A phenylalanine on a helix of the antirestriction protein from Enterobacterales marked the binding site, within a hydrophobic strip bordered by serines and acidic side chains.

Target sequence: MNLTTNTPTCYGEADTRKFLAELLEDTEHRSKVVMLQFLIQSFYEIRVPATAIPDVQAWGLKHLAGKGFYLYPLVEKVYLVRFDNFSISLDNQQLGLGVTLDVLSLVVGESSEPAIYQAYKELREYILSHADTLEGAYTYAKLSHSL

Starting minibinder, 94 residues: HLSWELKIDTLKNFLIIIKNAKLKGKYRKKELFKLFSVFFREFFYSKSEKEKVFKALEEFIDKSPDKEKETEILEELIEKLKKAFAEEEAAKNN

In silico complex, binder last:
Amino acid sequence: MNLTTNTPTCYGEADTRKFLAELLEDTEHRSKVVMLQFLIQSFYEIRVPATAIPDVQAWGLKHLAGKGFYLYPLVEKVYLVRFDNFSISLDNQQLGLGVTLDVLSLVVGESSEPAIYQAYKELREYILSHADTLEGAYTYAKLSHSL
Amino acid sequence: HLSWELKIDTLKNFLIIIKNAKLKGKYRKKELFKLFSVFFREFFYSKSEKEKVFKALEEFIDKSPDKEKETEILEELIEKLKKAFAEEEAAKNN
């Protein structure tokens, strides 16, 4: 039974907040969900050129098995993704994978919340177990020290 | 729309994460400043709110148990943010 993850439904921004609150076992609108959404959006905007910022304002969500998830820009294109002195090219799905893992790795280091830790581990495992087909997301994860 | 209390709680969590990411060398200073700048613009709109946030940040720094390195990182972040917002306001007035 080594199936790839189910293809999750795409969510609008409001449904994403409700999904994350439920997934993280936070039934109140606490700062954790707000911070997580904010960090994900902020990393998209840091990584793409200014001309691409409008294309990363709307997100889809893919729920992996269990607690793993990622948010990705809905505009399907290849993004130029900037690191200090170089760039890599990622489609919207691999950019979403990379940014979501990056943010979870930051939050898990400062949080003892079991659901966040499990979400991080499951997304990490998903990228590692598919590294040959998710090469861009894997590269992002290594460059951001998220593994 | 977020309450002031939720904004402040989110800011405190954000500052802890940014500080520790910087101390562990996980991200470059420029990336951390950009994250902080985006957060501040997204959550604090008016000049009055920005001034109240700067006072809250100064109080947070004064109460920090890890003095020199933690304080230096946060003070540098705050100073660059103040400068960026002053330049932004000046551009609007021209």
């Amino acid at each position: 039974m080594n199936l790839t993850t189910n293809t999750p439904t795409c969510y609008g921004e409001a449904d994403t907040r409700k999904f994350l609150a439920e997934l993280l076992e936070d039934t109140e609108h606490r700062s954790k969900v707000v911070m997580l959404q904010f960090l994900i959006q902020s990393f998209y905007e840091i990584r793409v050129p200014a001309t691409a910022i409008p294309d990363v304002q709307a997100w889809g969500l893919k729920h992996l098995a269990g607690k793993g998830f990622y948010l990705y820009p809905l505009v399907e294109k290849v993004y130029l993704v900037r690191f200090d002195n170089f760039s890599i090219s990622l489609d919207n799905q691999q950019l979403g994978l990379g940014v979501t893992l990056d943010v979870l790795s930051l939050v898990v280091g400062e949080s003892s919340e079991p659901a966040i830790y499990q979400a991080y581990k499951e997304l990490r495992e998903y990228i590692l177990s598919h590294a040959d087909t998710l090469e861009g997301a894997y590269t992002y994860a290594k460059l951001s020290h998220s593994l | 729309h977020l309450s002031w209390e939720l904004k402040i709680d989110t800011l405190k969590n954000f500052l802890i994460i940014i500080k520790n990411a910087k101390l562990k060398g996980k991200y470059r200073k420029k990336e951390l400043f950009k994250l902080f700048s985006v957060f501040f613009r997204e959550f604090f709109y008016s000049k009055s709110e920005k001034e109240k946030v700067f006072k809250a940040l100064e109080e947070f720094i004064d109460k920090s148990p890890d003095k020199e390195k933690e304080t230096e990182i946060l003070e540098e972040l705050i100073e660059k943010l103040k400068k960026a917002f002053a330049e932004e306001e000046a551009a609007k007035n021209n």

All structures were modelled, and every change in binding was judged from a computer's assessment of the interface rather than measured.

In the starting design, that phenylalanine, target Phe38, met Phe14 from the binder's first helix and Val38, Phe39, Glu42 and Phe43 from its second. The loop between these helices reached target Asp84, Asp102 and Leu106. Each step altered the working design, meaning the best one up to that point.

The first step put asparagine in place of Glu42 in the binder's second helix, and predicted affinity was higher. The glutamate had rested against target Phe38, whereas the asparagine hydrogen-bonded to target Glu45. Removing a negative charge near that acid probably helped, even though binder Phe14 and Val38 lost contact with Phe38. The substitution was kept.

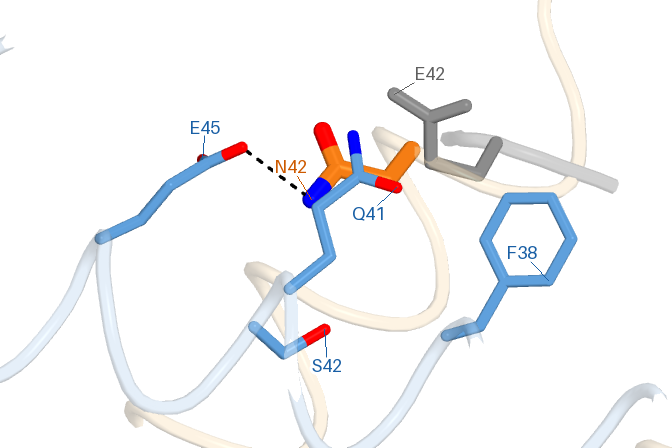
Asparagine in place of Glu42, with the old side chain gray, the new one orange, and target Phe38, Gln41, Ser42 and Glu45 blue. These views use one predicted model apiece and draw its polar contacts as dashes; some don't hold up in repeat predictions, and the text doesn't count them.

With phenylalanine in place of Asp9 in the first helix, predicted affinity was far lower. The aspartate had only grazed target Ser31, and the variant could not be placed reliably on the target, so the contacts did not explain the loss. Asp9 stayed.

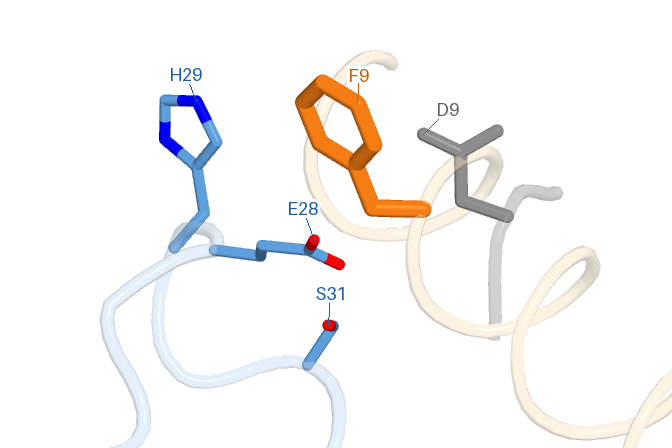
Phenylalanine in place of Asp9, with target Glu28, His29 and Ser31.

Leucine in place of Phe43 in the second helix raised predicted affinity. The aromatic ring had touched target Val34 and Phe38, and the leucine retained only Phe38. Elsewhere, binder Phe14 and Phe39 gained contact with target Met35, and Asn42 formed a hydrogen bond to target Ser42. The smaller hydrophobic side chain may have let its neighbours settle closer. Leu43 entered the working design.

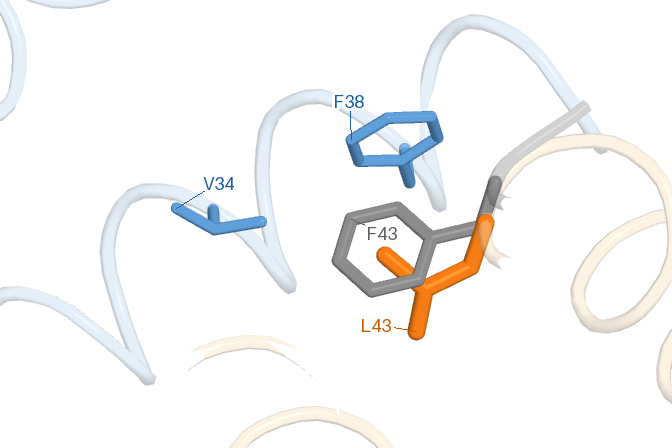
Leucine in place of Phe43, with target Val34 and Phe38.

The next step combined leucine in place of Phe39 with lysine in place of Leu43, and predicted affinity fell sharply. Binder Phe39 had covered target Met35, Phe38 and Leu39, while Leu43 lay against Phe38. No dependable binding arrangement emerged for the variant. Either the loss of the ring or a charge beside the hydrophobic strip could have been responsible, and both substitutions were discarded.

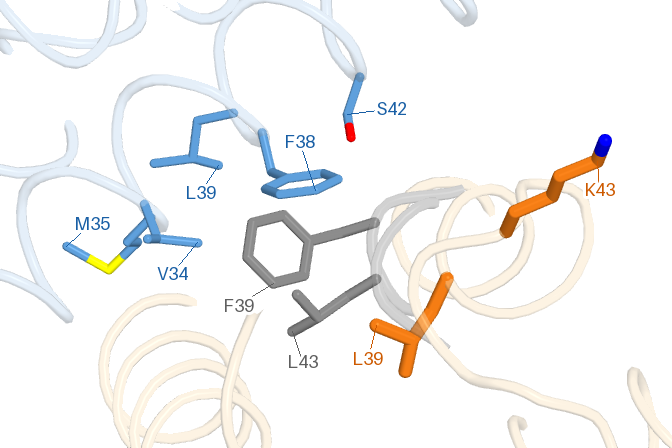
Leucine in place of Phe39 and lysine in place of Leu43, overlaid on the earlier design's pose, with target Val34, Met35, Phe38, Leu39 and Ser42.

Arginine in place of Lys26 in the loop, together with serine in place of Val38 in the second helix, gave higher predicted affinity. The lysine had hydrogen-bonded to the backbone of target Ser144 and His145; the arginine instead made a salt bridge with target Asp102 and a hydrogen bond to Ser105. The valine had leaned on target Ser42, Glu45 and Ile46, whereas the serine hydrogen-bonded to Ser42 and Glu45. Both changes plausibly suited their polar surroundings, but their contributions could not be separated. Both were carried forward.

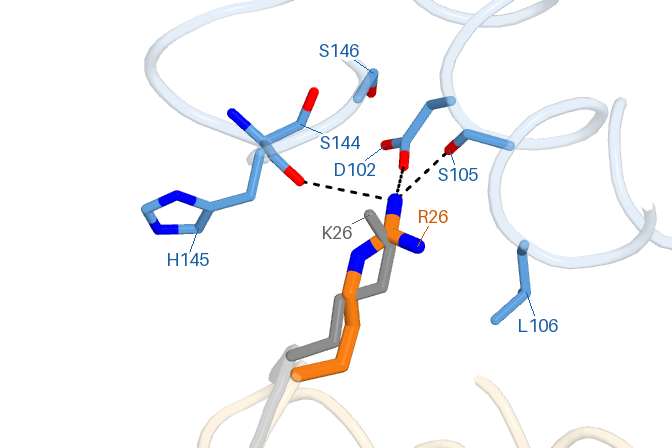
Arginine in place of Lys26, with target Asp102, Ser105, Leu106, Ser144, His145 and Ser146.

When alanine was tried in place of Tyr27 in the loop, predicted affinity was much lower. The tyrosine had set its ring against target Phe43 and Leu106 while hydrogen-bonding to Asp102. Alanine made no lasting contact, and a salt bridge between binder Lys24 and target Glu110 also disappeared. A methyl group apparently could not replace a side chain serving both hydrophobic and polar partners. Tyr27 was retained.

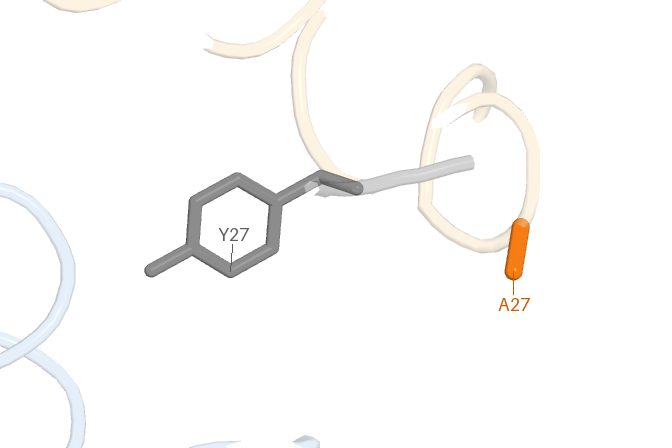
Alanine in place of Tyr27, with the old binder laid onto the new pose and no target residue close enough to draw.

Tyrosine in place of Ile17 in the first helix and histidine in place of Arg26 lowered predicted affinity greatly. The tyrosine preserved the isoleucine's contacts with target Met35, Val107 and Glu110, but not Leu106. The histidine held no steady contact, giving up the arginine's bonds to target Asp102 and Ser105, and binder Lys24 lost its salt bridge. The shorter, mostly neutral histidine or the bulkier tyrosine might have accounted for the drop. Neither was adopted.

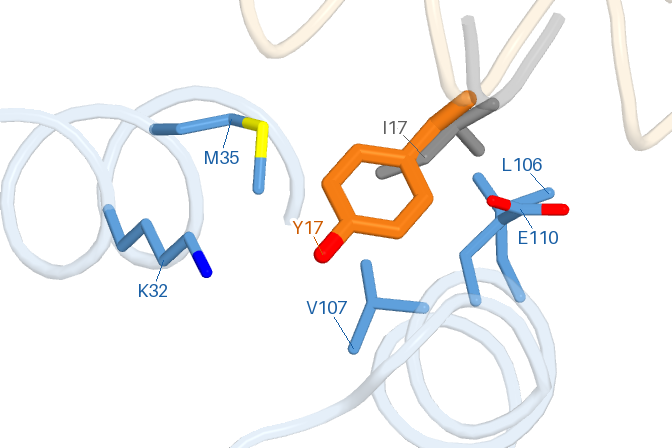
Tyrosine in place of Ile17, with target Lys32, Met35, Leu106, Val107 and Glu110.

Lysine in place of Arg26, paired with isoleucine in place of Leu35 in the second helix, left predicted affinity about the same. The lysine kept the hydrogen bond to target Ser105 and exchanged the Asp102 salt bridge for bonds to the backbone of Ser144 and His145. At binder position 35, packing shifted from target Ser42 and Phe43 to Phe43 and Ile46. These conservative changes seemed to trade comparable contacts, although opposing effects could have cancelled. The working design was unchanged.

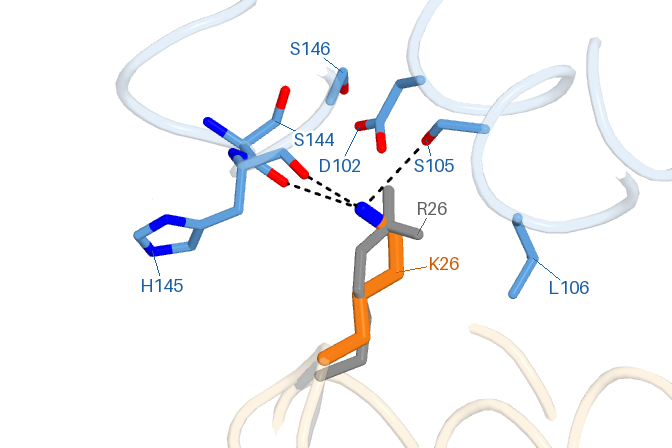
Lysine in place of Arg26, with target Asp102, Ser105, Leu106, Ser144, His145 and Ser146.

Isoleucine in place of Leu2, near the binder's amino terminus, made no appreciable difference to predicted affinity. Both side chains touched target Phe38, but the isoleucine reached Arg17 instead of Val34. This loop position appeared to accept either hydrophobic shape, and Leu2 remained.

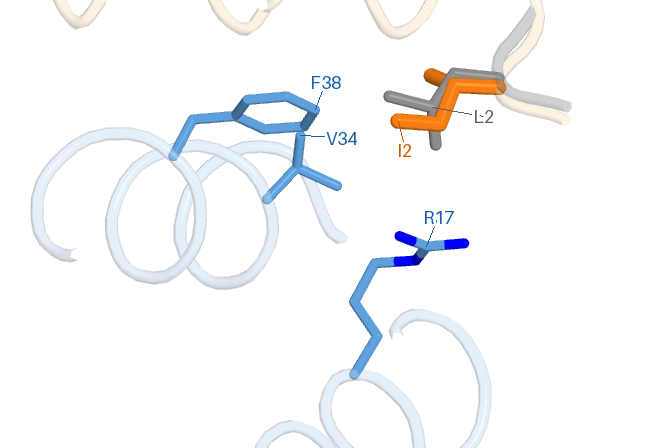
Isoleucine in place of Leu2, with target Arg17, Val34 and Phe38.

A step with aspartate in place of Phe14 and alanine in place of Tyr27 yielded far lower predicted affinity. Binder Phe14 had contacted target Leu39 from the first helix, and Tyr27 had engaged target Phe43, Asp102 and Leu106. The variant's position on the target was uncertain. Burying a carboxylate is generally costly, but the alanine alone had already caused a large loss, so the aspartate's share was unknown. The pair was dropped.

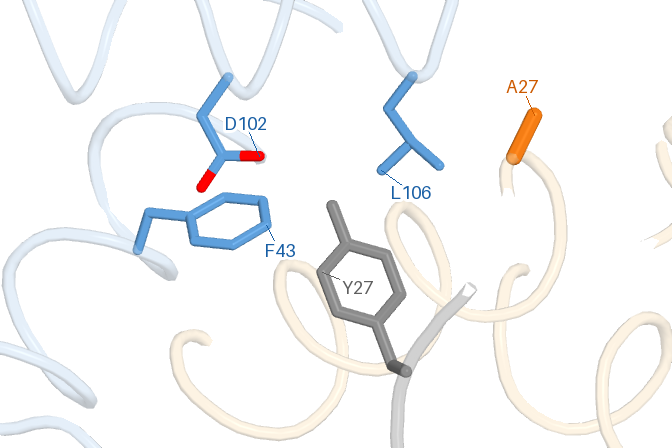
Alanine in place of Tyr27, overlaid on the earlier design's pose, with target Phe43, Asp102 and Leu106.

With alanine in place of Leu35 and lysine in place of Asn42, predicted affinity was lower. The alanine touched target Phe43 and Ile46, though with less hydrophobic surface to offer than leucine. The lysine lay along target Phe38 and Gln41 and formed a salt bridge with Glu45, replacing the asparagine's hydrogen bonds to Ser42 and Glu45. Binder Lys24, Tyr27 and Arg28 lost contacts with target Glu110, Leu106 and Asp84, respectively. The new charge pair apparently did not offset these losses, and neither substitution was kept.

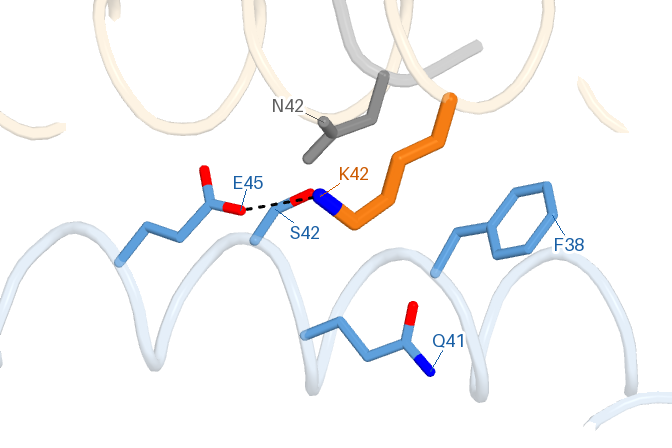
Lysine in place of Asn42, with target Phe38, Gln41, Ser42 and Glu45.

Histidine in place of Leu6, tyrosine in place of Phe39 and isoleucine in place of Leu43 together sent predicted affinity much lower. In the first helix, Leu6 had rested on target Arg30, Ser31 and Val34, while the other two residues had met the strip around target Phe38. The modelling gave no trustworthy placement for this variant. Added polarity on the binder's hydrophobic face was a possible cause, but no single substitution could be blamed. All three were set aside.

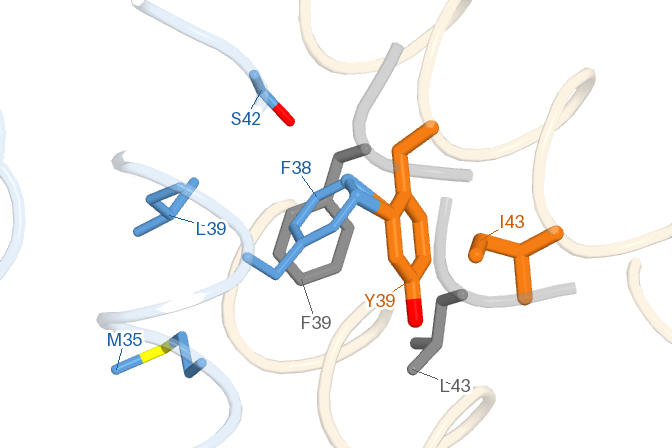
Tyrosine in place of Phe39 and isoleucine in place of Leu43, with target Met35, Phe38, Leu39 and Ser42.

The following step introduced aspartate in place of Asn13, glycine in place of Asn20 and tyrosine in place of Asn42; predicted affinity dropped steeply. Binder Asn13 had hydrogen-bonded to target Ser31, Asn20 to target Glu110, and Asn42 to target Ser42 and Glu45. None of the replacements maintained contact with the target. Glycine may also have loosened the first helix, and tyrosine may have been too large for its site. The working design kept its asparagines.

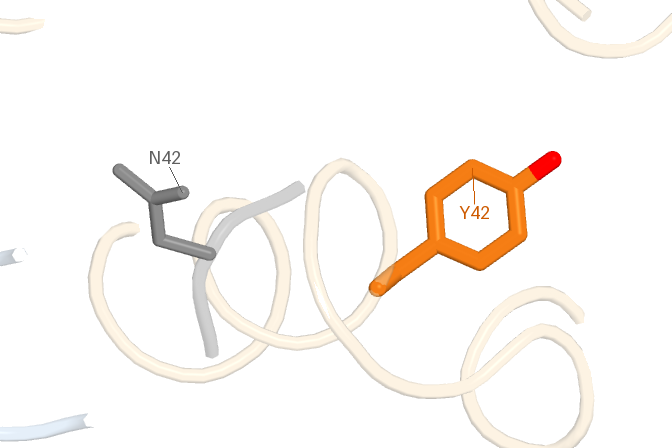
Tyrosine in place of Asn42, with the old binder laid onto the new pose and no target residue close enough to draw.

Threonine in place of Ser38 left predicted affinity essentially level. The serine's hydrogen bonds to target Ser42 and Glu45 gave way to packing against Ser42, Glu45 and Ile46, and binder Phe14 regained contact with target Met35. The added packing may have balanced the lost bonds. Ser38 stayed in the working design.

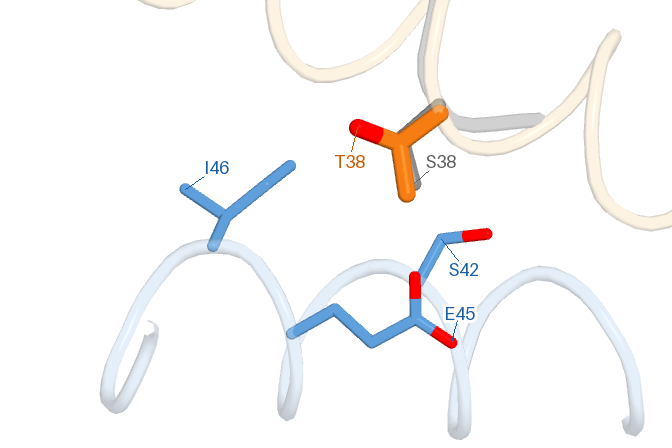
Threonine in place of Ser38, with target Ser42, Glu45 and Ile46.

Alanine in place of Thr10, aspartate in place of Asn13 and isoleucine in place of Leu35 resulted in higher predicted affinity. In the first helix, the alanine kept the threonine's contacts with target Val34 and Met35 and added Ser31. The aspartate, like the asparagine, hydrogen-bonded to target Ser31 and touched Met35. The isoleucine held target Phe43 and reached Ile46 instead of Ser42, while binder Phe14 gained target Met35. Alanine's small size and preference for helices may have improved the fit, although its effect was not isolated. All three were kept, including two that had appeared in discarded combinations.

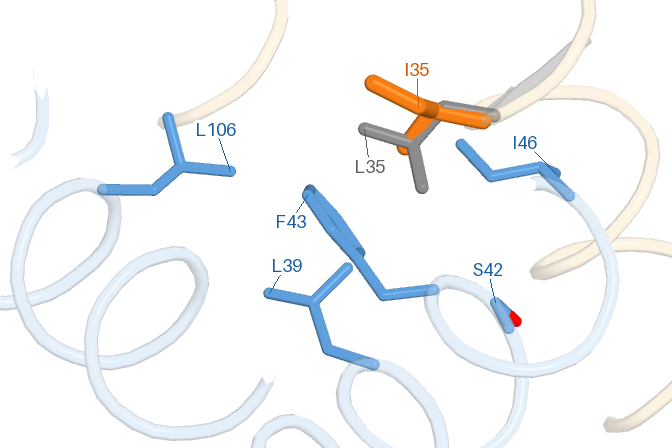
Isoleucine in place of Leu35, with target Leu39, Ser42, Phe43, Ile46 and Leu106.

With valine in place of Phe39, predicted affinity was far lower. The valine retained contact with target Leu39 and the backbone hydrogen bond to Ser42, but it no longer reached Met35 or Phe38. Binder Asn42 also parted from target Gln41. Because this substitution came alone, it suggested that the ring's reach across the hydrophobic strip mattered. Phe39 was retained.

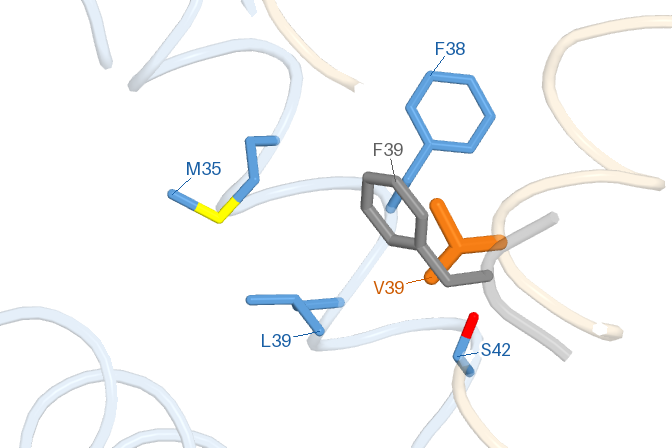
Valine in place of Phe39, with target Met35, Phe38, Leu39 and Ser42.

The best design overall came from the fifteenth step and differed from the start by carrying Ala10, Asp13, Arg26, Ile35, Ser38, Asn42 and Leu43. Its predicted affinity was far higher than that of the starting design, and its interface was modelled with confidence.

Final sequence: HLSWELKIDALKDFLIIIKNAKLKGRYRKKELFKIFSSFFRNLFYSKSEKEKVFKALEEFIDKSPDKEKETEILEELIEKLKKAFAEEEAAKNN

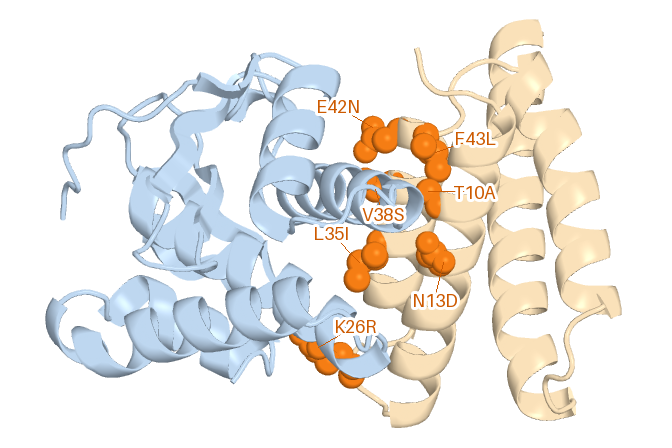
The whole final complex, with the target pale blue, the binder pale orange, and side chains that differ from the start as orange spheres.

The predictions favored a binder that covered target Met35, Phe38, Leu39, Phe43 and Leu106 with hydrophobic side chains. The clearest evidence supported phenylalanine at binder position 39, spanning the strip, and tyrosine at 27, combining ring packing with a hydrogen bond to target Asp102. Leucine was preferred to phenylalanine at binder position 43. Binder Leu6, Ala10, Phe14, Ile17 and Ile35 completed this face, although those positions were changed only in combinations.

Along the polar border, the predictions favored asparagine over glutamate at binder position 42 and a small hydroxyl side chain at 38, both facing target Ser42 and Glu45. The better designs also had arginine or lysine at binder position 26, near target Asp102 and Ser105, and hydrogen-bonding side chains at 13 and 20. The changes to avoid, by these predictions, were shrinking binder Tyr27 or Phe39, placing phenylalanine at position 9, setting an acid beside target Glu45 and, less certainly, adding charged or polar groups where the binder covered the hydrophobic strip.